# Mutating a nanobody against UPF0434 protein P24_03271

The target is UPF0434 protein P24_03271 from Rhodospirillales.

Target sequence: MQVTEQEAGQGKATGRDGATGSVDPKLLEILVCPLTKGPLRYDAERQELISDQARLAYPIRDGIPIMLVDEARQLDDSELKRR

Starting nanobody, numbered sequentially along the chain: EVQLVESGGGLVQPGRSLTLSCAASGFTGRVILMGWYRQAPGKQRELVAAIVGVQIVYIDSVRGRFTISRDNAKNSIYLQMNSLRPEDTALYYCARKSKDYGTGRYGRYWGQGTQVTVSS

A model of the two together, with the target as the first chain:
Amino acid sequence: MQVTEQEAGQGKATGRDGATGSVDPKLLEILVCPLTKGPLRYDAERQELISDQARLAYPIRDGIPIMLVDEARQLDDSELKRR
Amino acid sequence: EVQLVESGGGLVQPGRSLTLSCAASGFTGRVILMGWYRQAPGKQRELVAAIVGVQIVYIDSVRGRFTISRDNAKNSIYLQMNSLRPEDTALYYCARKSKDYGTGRYGRYWGQGTQVTVSS
């Protein structure tokens, strides 16, 4: 559902995001794992930023990387073996 | 009834400084991102600076000149803009992304913007 514009008054918040909920490529370039400060792998299929060192996958929801440890998925054994 | 109130914009000469403020109110969700985006005439809205979780990020063109900060007690963020240049001219938007505790959904919110004009 697309949120439409709101232009009444100053200081009001609107629920508008530009084109789609796609992730900002600049954030993908800059962000690091909050635990290890190490690099992240972008998994476009799962919409996750993966820290192999921390064994965590940080979700991306509505194009927003959620860089919070308690929201992250723990990698399972099969994912750890791929490395 | 959520609000993001930006302030601090204005018309200044190159080399001068401005401090932008954004006060958030009415939000009941967990903060995922708070930050500043800008849109110059004829261009797309672009990231300037943000606090993402505990990380602070800047685009290259403002690194070293702009500083974002947060005051959690006032539910506010600030953007200190030093050494302003004409290419910093834009409408500056406060942005907040949060998880709504009521629905569990992630919301994206913008203020109305505060104009910064850098011109001699």

All structures and binding outcomes here are computed, not measured.

## Step 1: Q55G and Y58W

Against the target, the Q55G/Y58W variant is predicted to perform far worse than the running best, the starting design. In the binder's CDR2 loop, Gln55 rests against target Leu31 and Val32 and hydrogen-bonds to the Val32 backbone, while Tyr58 only grazes target Ile30. The variant cannot be placed reliably on the target. Glycine removes a contacting side chain and tryptophan adds bulk, so either could be responsible.

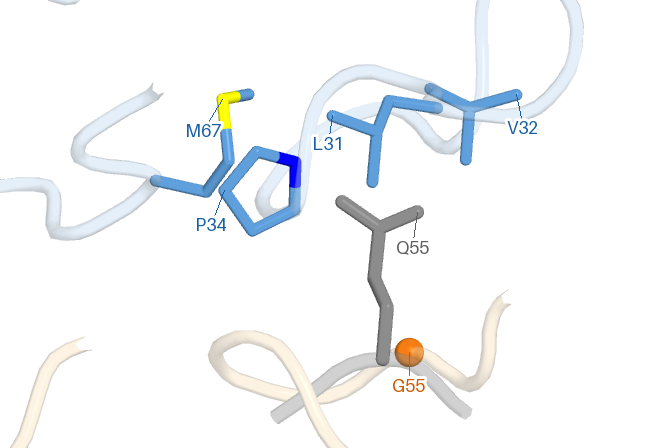
Q55G laid onto the earlier pose, with the old side chain gray, the new residue orange, and target Leu31, Val32, Pro34 and Met67 blue. These views use one predicted model apiece and draw its polar contacts as dashes; a bond that most other predictions lack is treated as absent in the text.

## Step 2: V52R

As for V52R, the binder ends up with far worse predicted binding. Its Val52, also in CDR2, sits against target Leu31 and Met67, and with arginine no dependable binding arrangement emerges. A long, charged side chain probably suits this hydrophobic patch poorly.

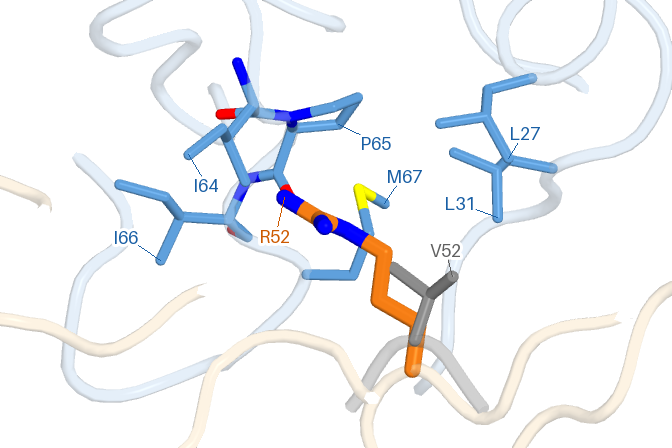
V52R laid onto the earlier pose, near target Leu27, Leu31, Pro65 and Met67.

## Step 3: F27M and I32W

F27M with I32W brings a large predicted impairment. In the binder's CDR1, Phe27 has no consistent target contact, whereas Ile32 meets target Ile66. The variant's position is uncertain. Tryptophan may crowd a snug pairing of two isoleucines, although losing Phe27 could also disturb the loop's shape.

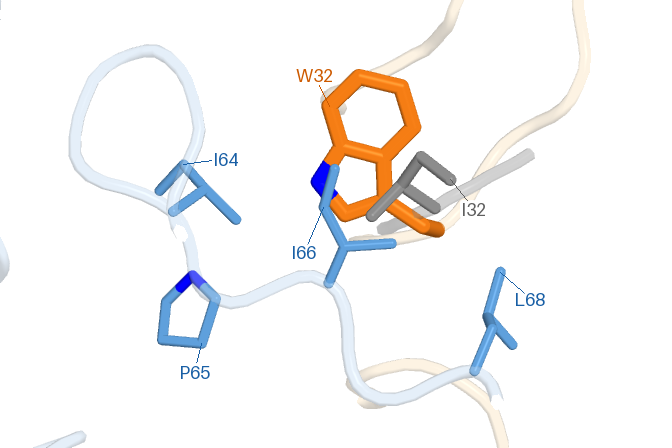
I32W beside target Ile64, Pro65, Ile66 and Leu68.

## Step 4: Q55P and Y101P

Modelled binding after Q55P and Y101P is greatly reduced. Binder Gln55 normally engages target Leu31 and Val32, while Tyr101 in CDR3 has no regular partner. No trustworthy complex shows what the prolines touch. Proline restricts the backbone, so either mutation could distort its loop.

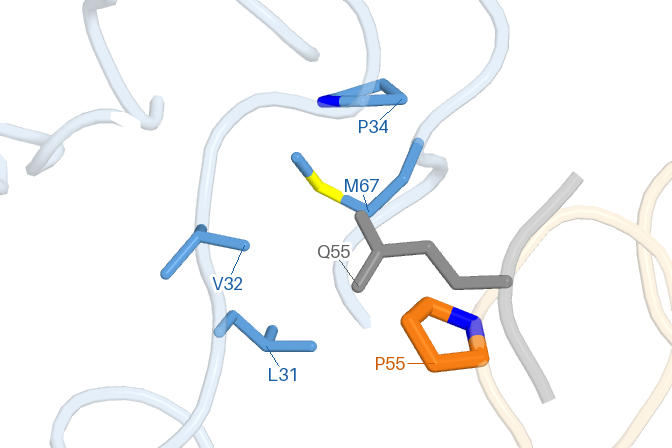
Q55P with target Leu31, Val32, Pro34 and Met67.

## Step 5: V52W

V52W modifies the binder, and its predicted affinity falls. Tryptophan keeps valine's contacts with target Leu31 and Met67, reaches Leu27 and Pro65, and hydrogen-bonds to the Pro65 backbone. The binder shifts, bringing its Tyr109 against target Ala13. The added contacts do not explain the loss; perhaps making room for the ring compromises the overall fit.

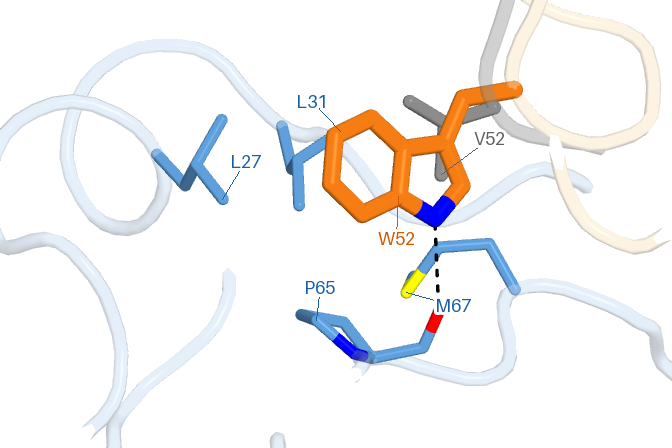
V52W among target Leu27, Leu31, Pro65 and Met67.

## Step 6: S98E

The S98E variant offers no predicted gain or loss. Neither serine nor glutamate at this CDR3 position touches the target consistently, which probably explains why the added charge matters little. The starting design remains the running best.

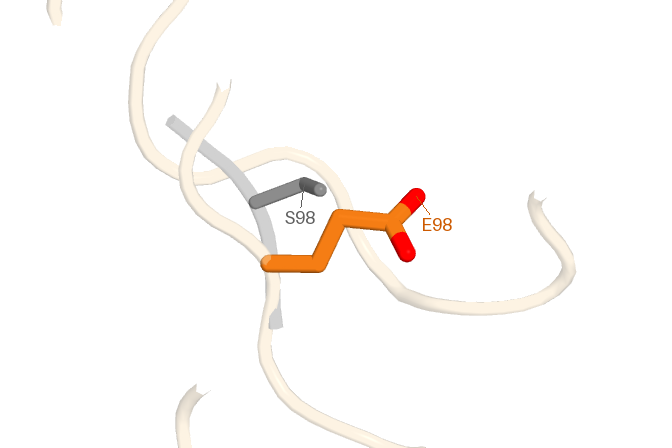
S98E, with no target residue near enough to draw.

## Step 7: V52L and G53L

Against the target, the V52L/G53L variant is expected to perform worse than the running best. Binder Val52 contacts target Leu31 and Met67, and the neighbouring Gly53 just brushes target Met67 and Leu68. With two leucines, the binding geometry is unresolved. Both are hydrophobic, so size or shape is a likelier problem than polarity.

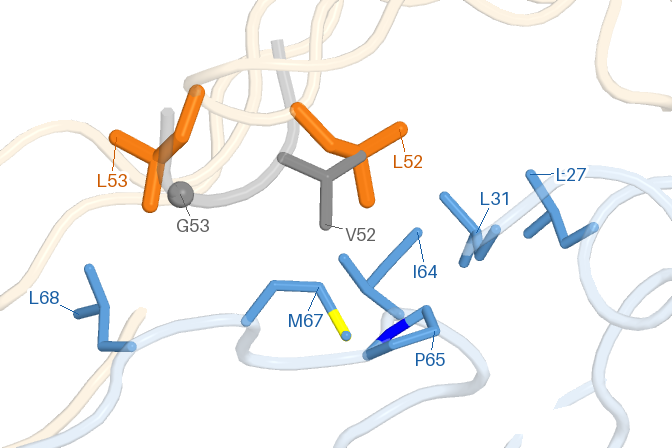
V52L and G53L near target Leu27, Leu31, Met67 and Leu68.

## Step 8: Q55P

With Q55P alone, the binder ends up binding far worse in the prediction, and cannot be positioned with confidence. This mutation therefore does harm without the Y101P of step 4. Proline can donate no hydrogen bond and may bend the loop away from target Leu31 and Val32, the partners of the original glutamine.

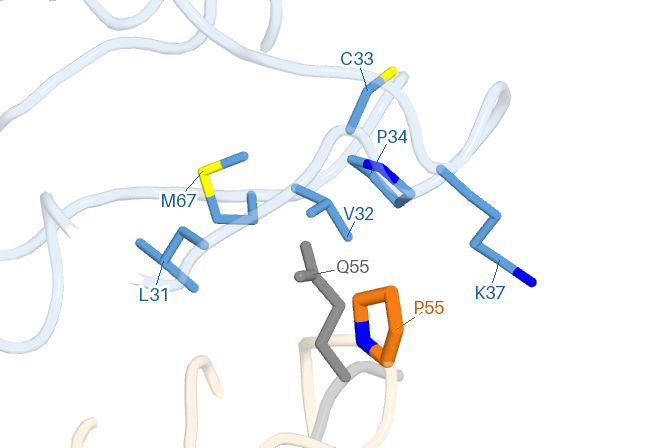
Q55P alongside target Leu31, Val32, Cys33 and Pro34.

## Step 9: V57T and Y109R

V57T with Y109R gives a large computed impairment. Binder Val57 in CDR2 leans on target Ile30, while Tyr109 in CDR3 hardly reaches target Thr14. No reliable complex results. Threonine is about the size of valine but brings a hydroxyl to a nonpolar contact, a plausible cost that cannot be separated from the arginine's effect.

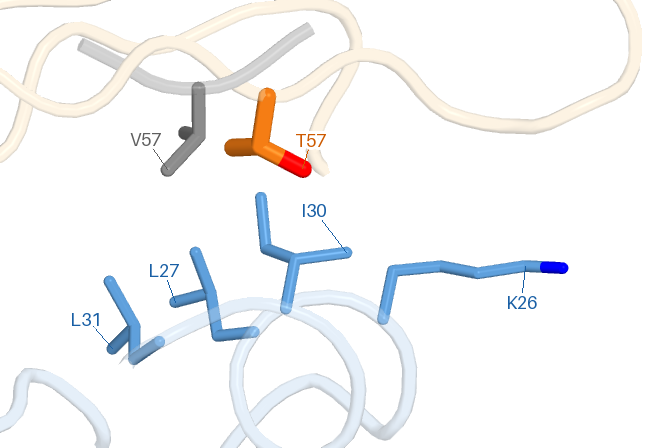
V57T facing target Lys26, Leu27, Ile30 and Leu31.

## Step 10: G53W and Y58A

Predicted binding after G53W and Y58A is sharply reduced. Binder Gly53 lies at the edge of target Met67 and Leu68, and binder Tyr58 skims target Ile30. The variant's placement is too uncertain to assign contacts. Tryptophan may not fit where glycine does, though removing the tyrosine ring could also contribute.

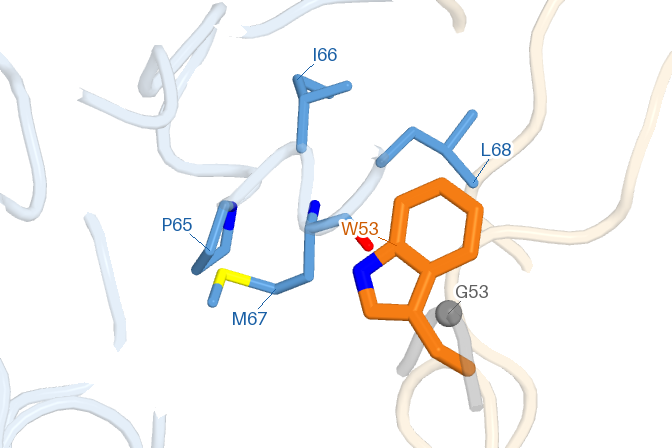
G53W next to target Pro65, Ile66, Met67 and Leu68.

## Step 11: G53M

When G53M modifies the binder, its computed affinity falls. Glycine's faint contact with target Met67 and Leu68 gives way to a poorly defined complex. This single mutation suggests that room at position 53 is limited, even for a flexible hydrophobic side chain.

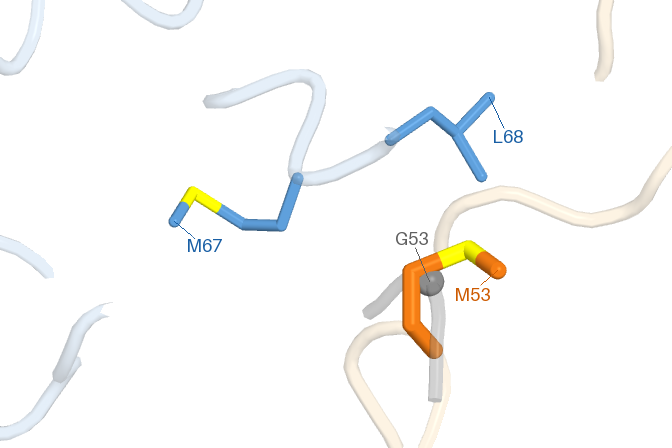
G53M beside target Met67 and Leu68.

## Step 12: K97F

The K97F variant is a keeper, predicted to bind the target better. Lys97 in the binder's CDR3 contacts target Ile64; phenylalanine keeps that contact and adds target Arg61 and Asp62. The binder moves, and its Tyr109 meets target Ala13. The ring probably offers a broader packing surface, and removing a positive charge near Arg61 may help. K97F is carried forward in the running best.

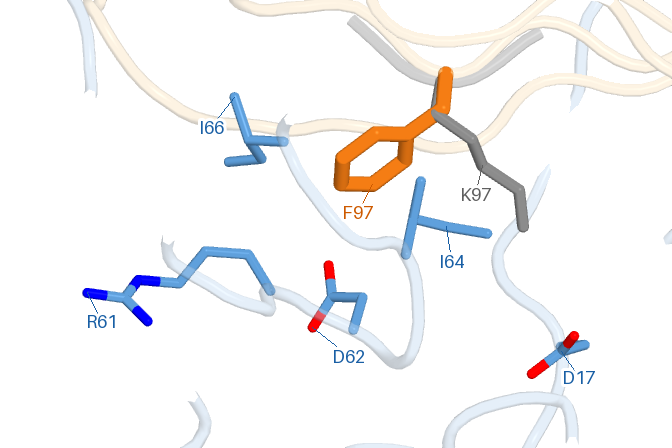
K97F with target Asp17, Arg61, Asp62, Ile64 and Ile66.

## Step 13: Q55V and R108L

Against the target, the Q55V/R108L variant is modelled as performing far worse than the running best. Binder residue 55 trades target Leu31 and Val32 for Pro34. In CDR3, Arg108 touches target Ile64 and hydrogen-bonds to the Asp62 backbone, whereas leucine lies against target Ala13 and Thr14. The pose shifts, and both positions lose their hydrogen bonds to the target backbone, which the new packing apparently cannot replace.

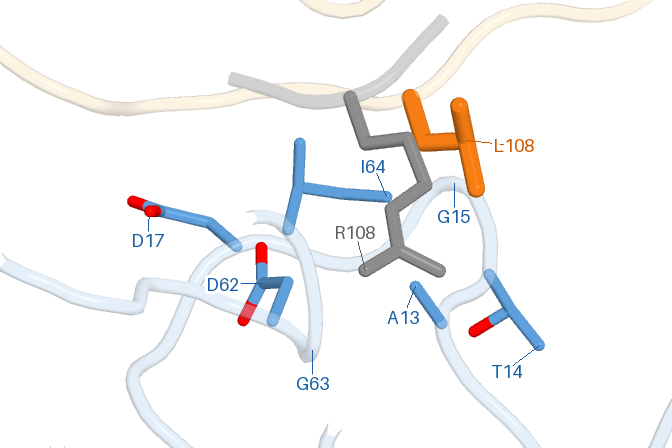
R108L near target Ala13, Thr14, Asp62 and Ile64.

## Step 14: L33Y and G53A

As for L33Y and G53A, the binder ends up with better predicted binding. In CDR1, Tyr33 contacts target Ile64, just as leucine does. Binder Ala53 settles against target Met67 and Leu68, which glycine scarcely reaches. As the pose adjusts, binder Phe97 gains target Ile66, while binder Arg108 and Tyr109 lose their packing against target Ile64 and Ala13, respectively.

A methyl group may fill a space too small for leucine, methionine or tryptophan, but neither mutation is tested alone, so the gain belongs to the pair. Both join K97F in the running best.

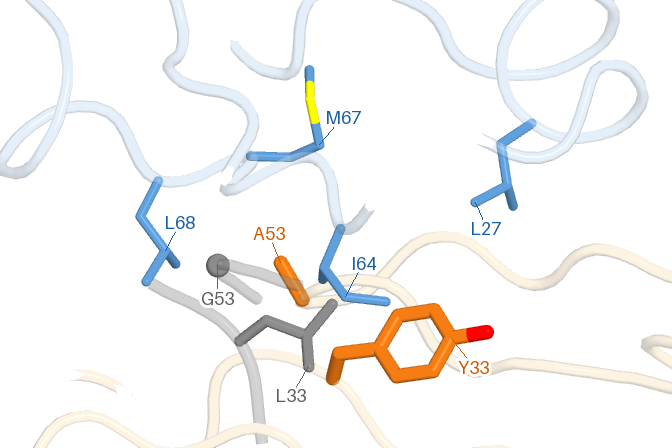
G53A and L33Y with target Leu27, Ile64, Met67 and Leu68.

## Step 15: V52I and V57L

V52I with V57L produces a severe predicted impairment. Binder Ile52 retains valine's contacts with target Leu31 and Met67. Binder Val57, which by now touches target Leu27 and Ile30, keeps only Ile30 as leucine. Elsewhere, binder Leu47 leaves target Asp24 and binder Asp60 loses its salt bridge to target Lys26, although binder Arg108 regains target Ile64. The slightly larger side chains may push this side of the interface apart.

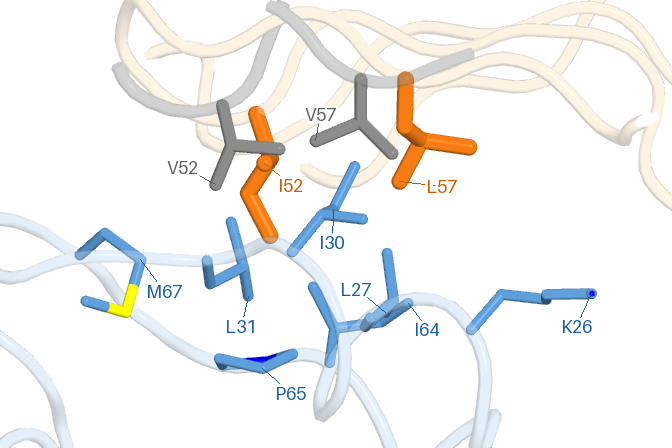
V52I and V57L near target Lys26, Leu27, Ile30, Leu31 and Met67.

## Step 16: F97Y

Computed binding after F97Y is essentially unchanged. Like phenylalanine, tyrosine lies against target Arg61, Asp62 and Ile64. It adds a hydrogen bond to Asp62 but loses Ile66 as the binder shifts. These effects may cancel, and the running best keeps Phe97.

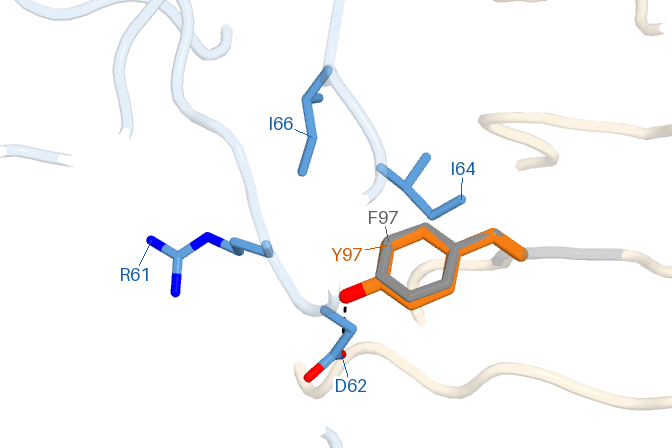
F97Y, with the old binder laid onto the new pose, beside target Arg61, Asp62, Ile64 and Ile66.

## The resulting design

The overall best carries L33Y, G53A and K97F. It has a confidently modelled interface and is predicted to bind far better than the starting design.

Final sequence: EVQLVESGGGLVQPGRSLTLSCAASGFTGRVIYMGWYRQAPGKQRELVAAIVAVQIVYIDSVRGRFTISRDNAKNSIYLQMNSLRPEDTALYYCARFSKDYGTGRYGRYWGQGTQVTVSS

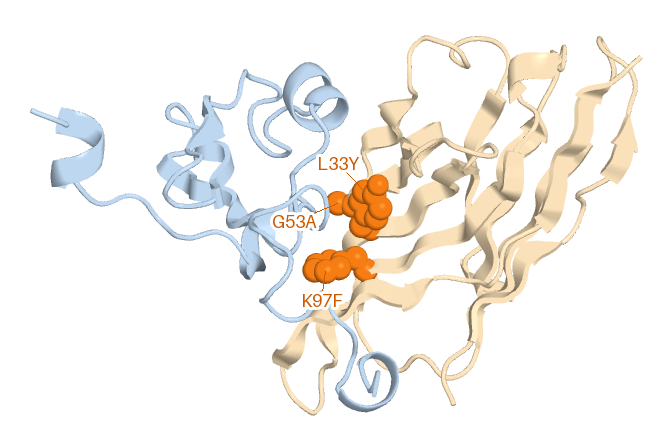
The whole final complex, with the target pale blue, the binder pale orange, and the side chains changed by L33Y, G53A and K97F as orange spheres.

## What this target wants from a binder

The predictions favor closely fitted hydrophobic contacts. Binder Val52 and Val57 cover target Leu27, Ile30, Leu31 and Met67, while the small Ala53 meets target Met67 and Leu68. An aromatic ring, phenylalanine or tyrosine, suits binder position 97 against target Arg61, Asp62 and Ile64. Binder Ile32 and Tyr33 cover target Ile66 and Ile64, with Tyr33 and Ala53 supported only as a pair.

The favored design also keeps polar contacts. Its Gln55 and Arg108 hydrogen-bond to the target backbone at Val32 and Asp62. Binder Arg30 forms salt bridges with target Asp70 and Glu71, binder Lys99 and Tyr106 also engage Glu71, and binder Asp60 pairs with target Lys26, though these last four binder positions are untested.

The predictions argue against arginine or tryptophan at binder position 52, large side chains at 53, proline at 55, and enlarging both valines together. Extra contacts are worth pursuing only where the rest of the interface can keep its fit.